A tryptophan on a helix is the most distinctive residue of this site, keeping company with a phenylalanine and several lysines. The target is a phage integrase central domain-containing protein from Orbaceae, possibly just one domain of it, and the binder is a nanobody. Every complex described here is a model, and every binding outcome is a prediction drawn from such models, not a measurement.

Target sequence: MSTFKKVATDWFKVKSSKGLIEITLKGIWNSLELHIFPYIGNSSIFKIKAKDFTKVMEPLRANGKLETIKRLCQRINEIMFML

Starting nanobody: EVQLQASGGGLVQAGGSLRLSCAASGRNLFFYESAWFRQAPGKEREFVTAIKAITGRTSYTDSVKGRFTISRDNAKNTVYLEMNSLKPEDTAVYYCATIDMSYVPNLADQNDYEYWGQGTQVTVSS

Numbering runs sequentially along each chain, without an antibody scheme. Each trial makes replacements in the binder and is compared with the template, the best design up to that point.

## Trial 1: positions 100 and 102

What is D100S/S102A likely to do to binding? It is predicted to diminish it greatly. In the template's CDR3, Asp100 forms a salt bridge with target Lys13, and Ser102 rests against target Lys6 and Thr9. The replacements remove a charge and a hydroxyl, and the variant finds no reliable placement. Either loss could be responsible.

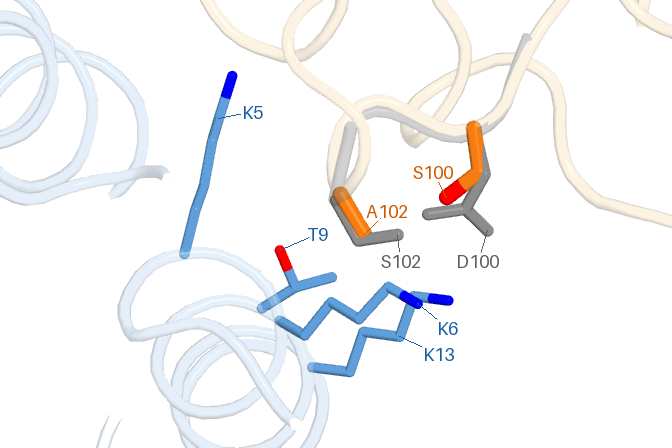
D100S/S102A is laid onto the template's pose near target Lys5, Lys6, Thr9 and Lys13, with old side chains gray, new ones orange and target residues blue. The close-ups each come from a single predicted structure, whose polar contacts are dashed; the text counts only contacts that most of the models share.

## Trial 2: position 31

Would swapping the template for the F31H variant improve binding? No, a setback is predicted. Phe31 in CDR1 lies against target Phe12 and Lys13, whereas the histidine variant has no dependable binding mode. A smaller, more polar ring probably suits a phenyl group and a lysine's hydrocarbon stem less well.

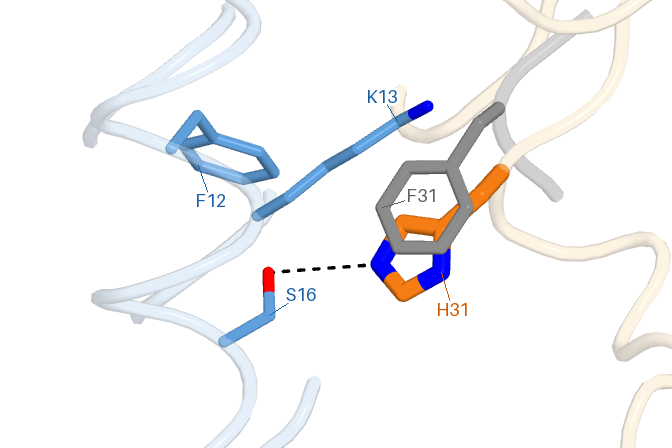
F31H is shown with target Phe12, Lys13 and Ser16.

## Trial 3: positions 99 and 103

Is I99V/Y103E favourable or unfavourable for binding? Unfavourable, by prediction. In CDR3, Ile99 has no consistent target contact, while Tyr103 leans on target Lys6 and hydrogen-bonds through its backbone to target Lys5. Glutamate seems a reasonable neighbour for lysines, but the variant's position is uncertain, and the two replacements cannot be judged separately here.

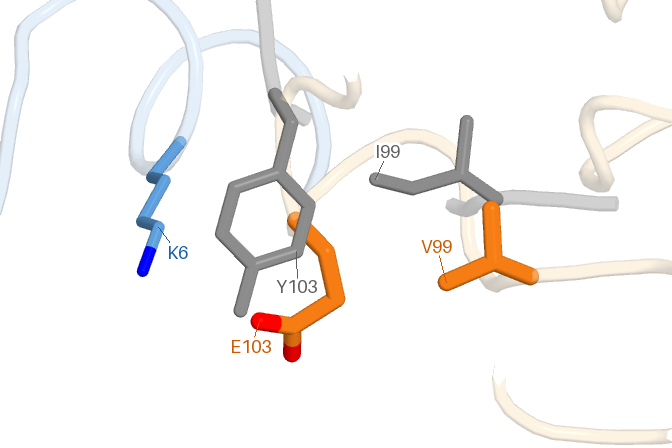
I99V/Y103E is shown with target Lys6.

## Trial 4: positions 31 and 103

If the binder carried F31W/Y103E, would its binding get stronger? No, it is expected to weaken. A larger ring replaces the one touching target Phe12 and Lys13, and an acid replaces the tyrosine beside target Lys6. The modelled complex is too uncertain to reveal which contact suffers.

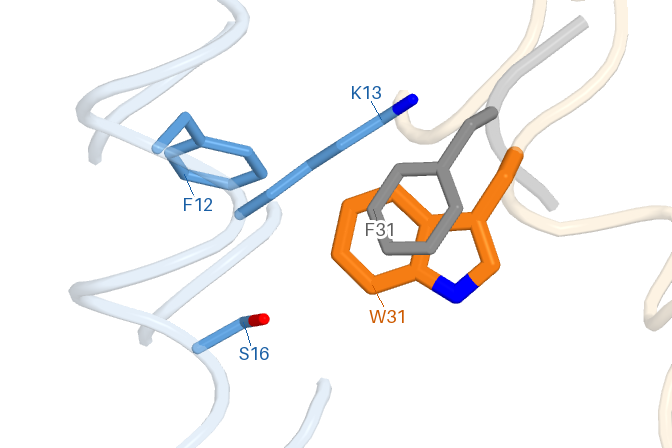
F31W is shown beside target Phe12, Lys13 and Ser16.

## Trial 5: position 104

What is V104I likely to do to binding? Next to nothing, the prediction says. Val104 in CDR3 touches Asn42 in a target loop, and the longer isoleucine keeps that contact while also reaching target Lys5. There appears to be room for the extra carbon, but no clear benefit, so the template keeps valine.

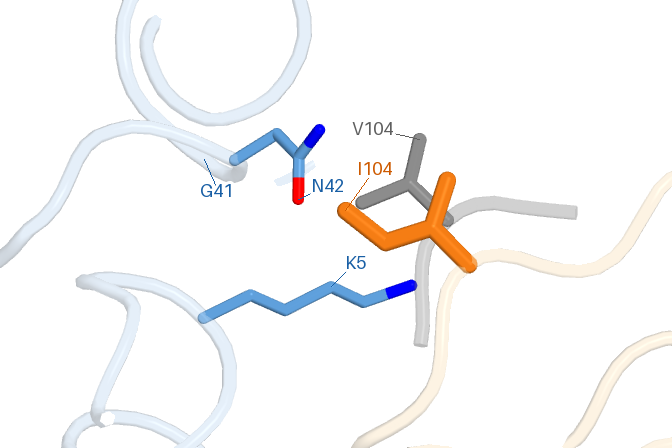
V104I is shown with target Lys5, Gly41 and Asn42.

## Trial 6: position 100

Would the D100G variant bind better than the template? No, the predicted setback is large. Glycine removes the carboxylate that pairs with target Lys13, and no trustworthy arrangement emerges. This single replacement suggests that Asp100 matters in itself, whether through its charge or by keeping CDR3 in shape.

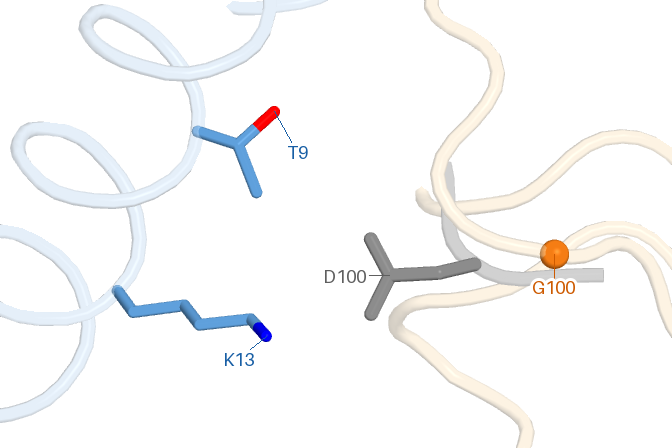
D100G is laid onto the template's pose near target Thr9 and Lys13.

## Trial 7: positions 31 and 104

Is F31W/V104I favourable or unfavourable? It is predicted to be strongly unfavourable for binding. The template's contacts, from Phe31 to target Phe12 and Lys13 and from Val104 to target Asn42, give way to an unresolved complex. Since V104I alone looks neutral, suspicion falls on the tryptophan in this setting.

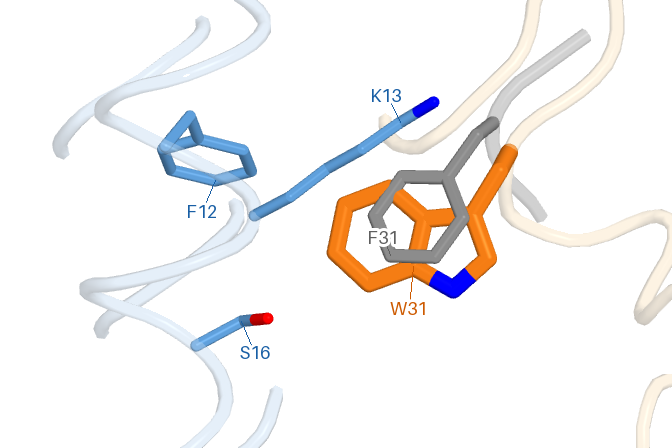
F31W is drawn with target Phe12, Lys13 and Ser16.

## Trial 8: position 33

If the binder carried E33R, would it hold the target more tightly? No, binding is expected to weaken sharply. The binder's Glu33, in CDR1, sits near the target's own Glu33, so reversing its charge looks attractive. Yet the variant does not dock convincingly. Binder Lys52 already pairs with that target glutamate, and a bulky arginine may crowd positive charges together.

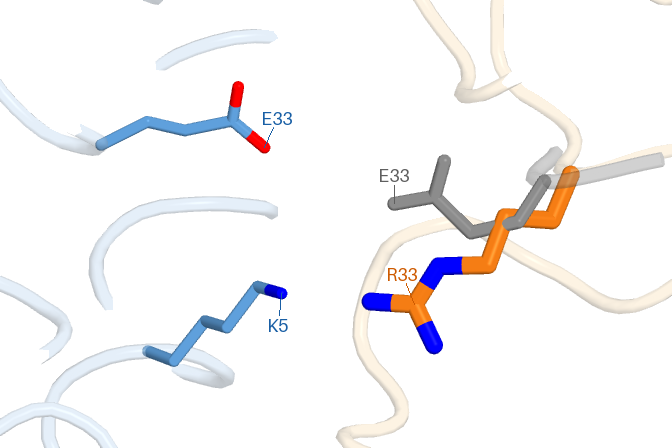
E33R is shown with target Lys5 and Glu33.

## Trial 9: positions 103 and 104

What is Y103E/V104I likely to do to binding? It is predicted to enhance it. Glu103 keeps the backbone hydrogen bond to target Lys5 and forms a salt bridge with target Lys6, which tyrosine only leaned on. Ile104 touches target Lys5 and Gly41 as well as Asn42.

With V104I neutral alone, the charge pair is a plausible source of the gain, though it may need the isoleucine beside it: Y103E fares worse with its earlier partners. Both replacements join the template.

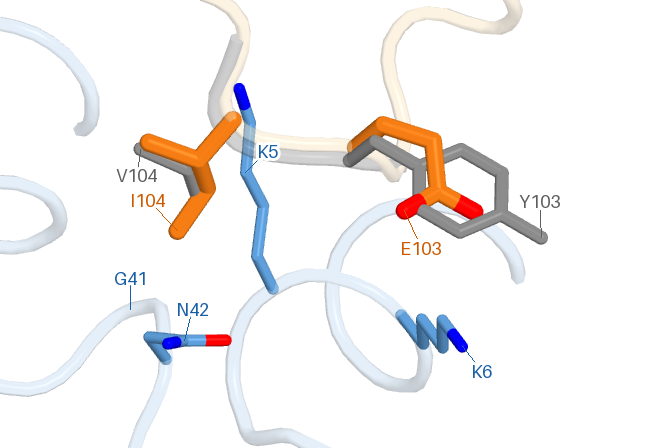
Y103E/V104I is shown with target Lys5, Lys6, Gly41 and Asn42.

## Trial 10: positions 31 and 100

Would swapping the new template for the F31I/D100G variant improve binding? No, a major setback is predicted. The binder gives up both its ring against target Phe12 and Lys13 and its salt bridge to that lysine, and cannot be placed reliably. D100G is damaging alone, so little can be concluded about isoleucine.

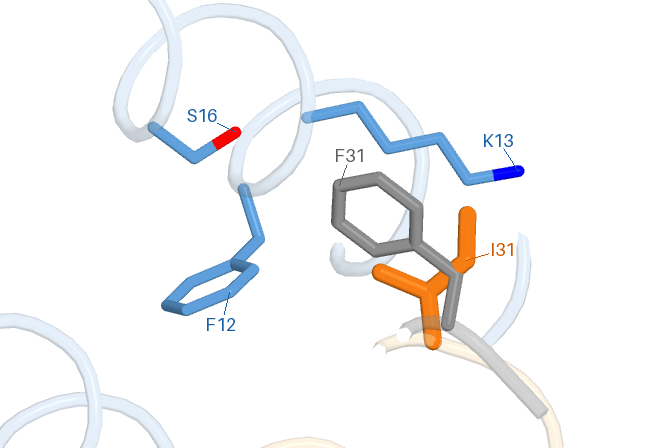
F31I is laid onto the template's pose beside target Phe12, Lys13 and Ser16.

## Trial 11: positions 54 and 57

Is I54S/R57S favourable or unfavourable for binding? Highly unfavourable, as modelled. In the template's CDR2, Ile54 nestles among target Phe12, Lys26 and Trp29, and Arg57 hydrogen-bonds to target Asn30. With serines there, no credible complex forms. Serine offers neither isoleucine's nonpolar bulk nor arginine's reach, and either shortfall could count.

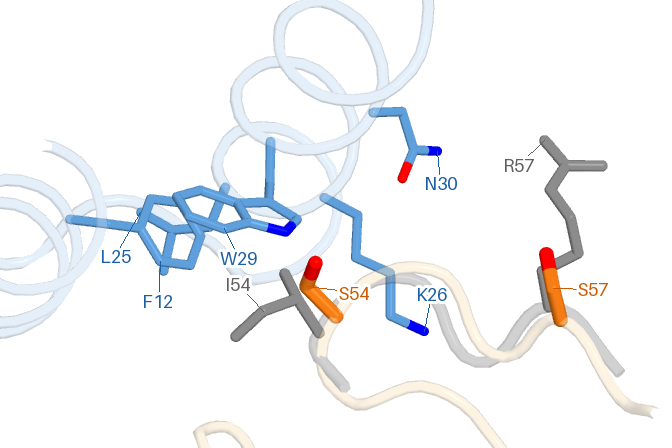
I54S/R57S is shown with target Phe12, Leu25, Lys26, Trp29 and Asn30.

## Trial 12: position 31

If the template carried F31W alone, would binding get stronger? No, it is predicted to become much weaker. Phenylalanine's contact with target Phe12 and Lys13 is replaced by no well-defined interface. Tryptophan is clearly the cause on this template, but the contacts do not say why.

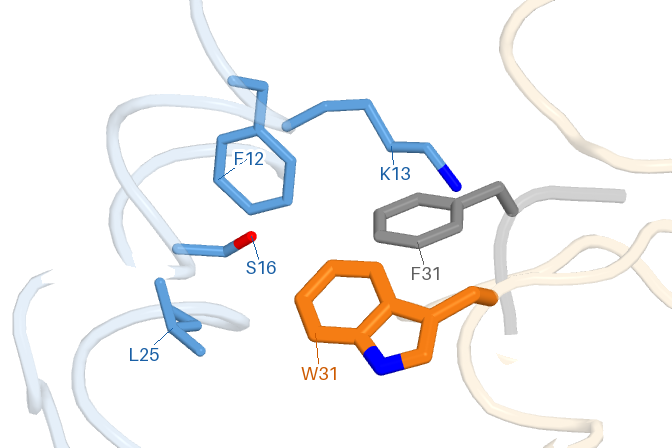
F31W is shown with target Phe12, Lys13, Ser16 and Leu25.

## Trial 13: positions 53 and 54

What is A53P/I54L likely to do to binding? It is expected to diminish it severely. Ala53 in CDR2 only grazes target Trp29, while Ile54 fits against Phe12, Lys26 and Trp29 of the target. The variant's placement is doubtful. Proline restricts the backbone and leucine branches differently, so either might spoil the fit despite being nonpolar.

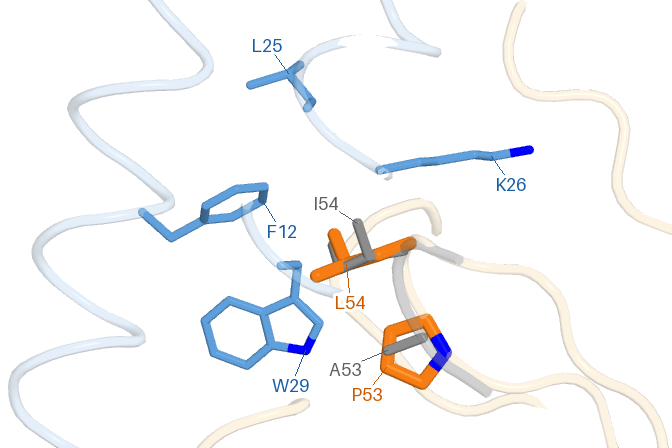
A53P/I54L is shown with target Phe12, Leu25, Lys26 and Trp29.

## Trial 14: position 99

Would the I99V variant improve on the template? No, its predicted binding is far poorer. Ile99 makes no lasting contact with the target, yet removing one carbon leaves the complex unsettled. Contacts do not explain this. The residue may support CDR3 from within, which could also account for trial 3.

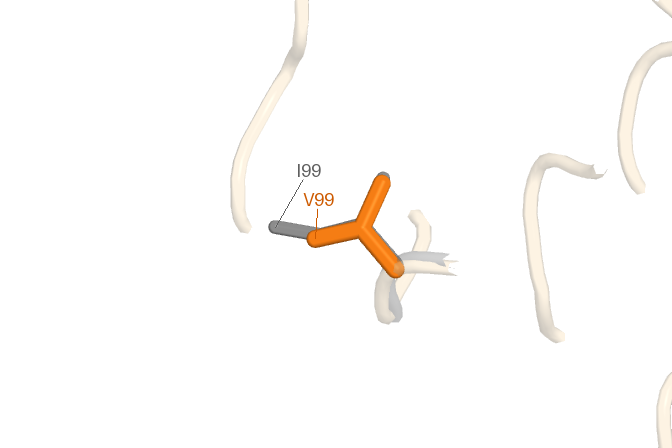
I99V is laid onto the template's pose, with no target residue near enough to be drawn.

## Trial 15: positions 101 and 104

Is M101P/I104T favourable or unfavourable for binding? The prediction is unfavourable. Met101 in CDR3 spans target Thr9, Phe12 and Trp29. Proline retains only Trp29 of these, along with the backbone hydrogen bond to target Lys5. Thr104 merely brushes target Lys5 and Asn42 and loses Gly41.

Elsewhere, binder Tyr32 gains a hydrogen bond to target Lys13, but Glu103 loses its backbone bond to target Lys5. Thinner nonpolar contact is a likely cause, and both replacements contribute to that thinning.

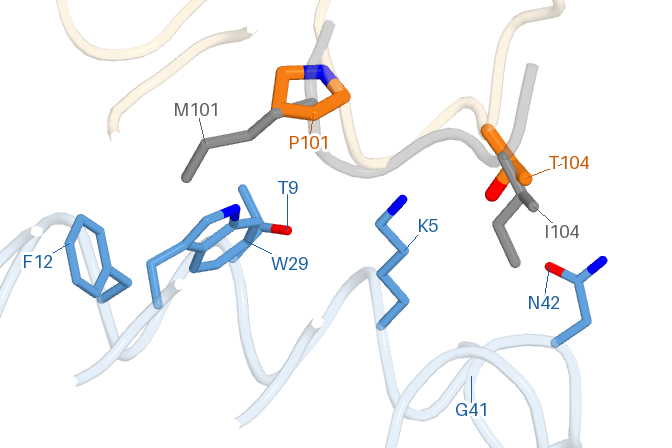
M101P/I104T is shown with target Lys5, Thr9, Phe12, Trp29, Gly41 and Asn42.

## Trial 16: position 53

If the binder carried A53L, would its binding get stronger? No, a steep decline is predicted. Leucine loses even alanine's light touch on target Trp29. Binder Thr55 gains a backbone hydrogen bond to target Lys26, and binder Arg72 a salt bridge with target Glu22. However, Ile54 parts from target Lys26, and Glu103 loses its salt bridge with target Lys6. The larger side chain seems to shift the binder rather than fill a gap.

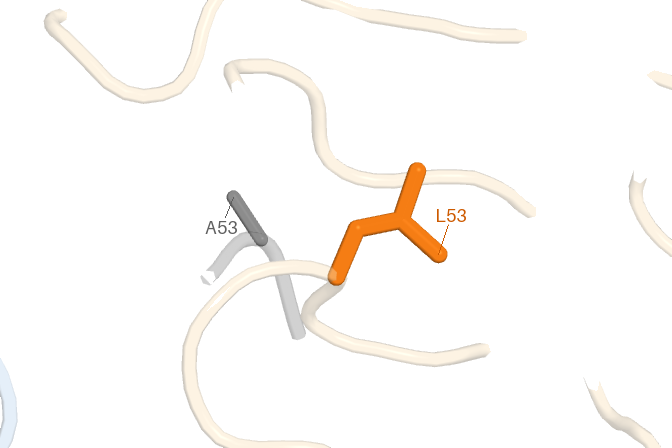
A53L is shown, with no target residue close enough to appear.

## Trial 17: position 30

What is F30R likely to do to binding? It is predicted to strengthen it. Phe30 in CDR1 has no regular contact with the target, whereas arginine forms a salt bridge with target Glu22. Its long, positive side chain apparently turns an unused position into an extra anchor. F30R joins the template.

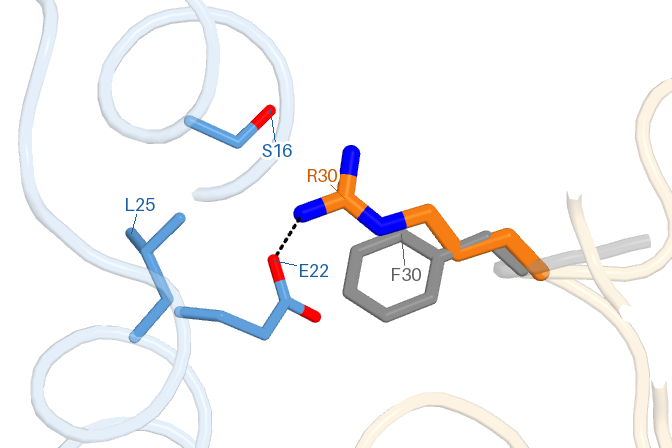
F30R is shown with target Ser16, Glu22 and Leu25.

## Trial 18: position 102

Would swapping the template for the S102F variant improve binding? No, the computed setback is large. Ser102 sits close against target Lys6 and Thr9, and with phenylalanine the binder has no convincing place on the target. The ring is probably too big for a spot so near the helix.

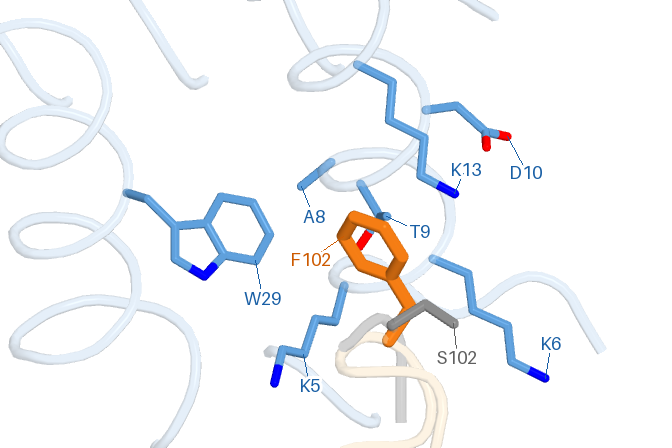
S102F is laid onto the template's pose among target residues including Lys5, Lys6, Thr9, Lys13 and Trp29.

## Trial 19: position 31

Is F31W favourable or unfavourable on the present template? Favourable, according to the binding prediction, and it is carried forward. Trp31 lies against target Phe12 and Lys13 just as phenylalanine does, presumably covering more surface. The only difference from trial 12 is the neighbouring Arg30. Its bridge to target Glu22 may steady CDR1 enough to seat the larger ring, though the contacts alone do not establish that.

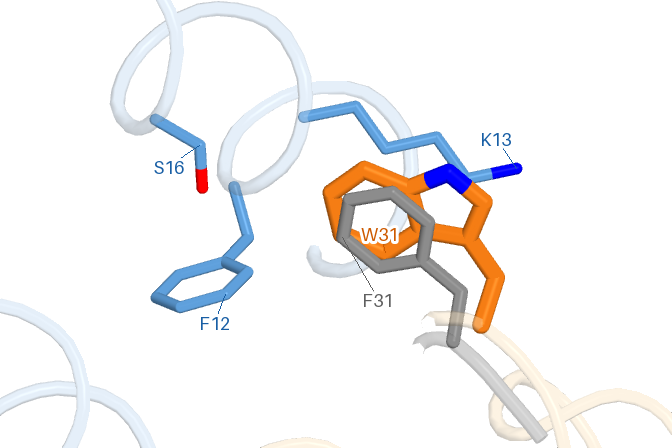
F31W is shown next to target Phe12, Lys13 and Ser16.

## What does this target want from a binder?

The best design overall carries F30R/F31W/Y103E/V104I. It has a confidently modelled interface and is predicted to bind far better than the starting nanobody.

Final sequence: EVQLQASGGGLVQAGGSLRLSCAASGRNLRWYESAWFRQAPGKEREFVTAIKAITGRTSYTDSVKGRFTISRDNAKNTVYLEMNSLKPEDTAVYYCATIDMSEIPNLADQNDYEYWGQGTQVTVSS

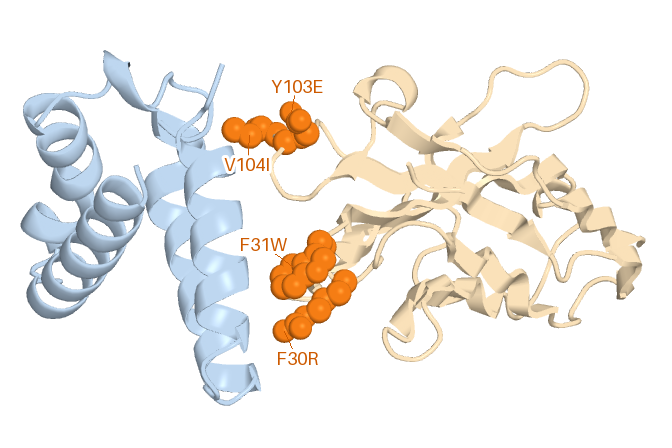
The whole final complex is shown with the target pale blue, the binder pale orange and the side chains that differ from the start as orange spheres.

The predictions favour a nonpolar centre, with binder Ile54 and Met101 against target Phe12 and Trp29, and an aromatic ring at binder position 31 against target Phe12 and Lys13. Tryptophan is preferred there only once Arg30 is present.

Around that centre, they favour polar and charged partners. Binder Glu103 pairs with target Lys6, with Ile104 alongside reaching the Gly41–Asn42 loop, and the backbones of positions 101 and 103 hydrogen-bond to target Lys5. Binder Lys52 pairs with target Glu33, while Thr55 and Arg57 meet target Asn30. Arg30 and Asp100 also look worth keeping, although their earlier salt bridges to target Glu22 and Lys13 are not evident in the final model.

The predictions argue against bulk at binder positions 53 and 102, histidine at 31, shortening Ile99 and turning the binder's Glu33 into arginine. They also favour judging each replacement together with its neighbours, since the same side chain can hurt one template and help another.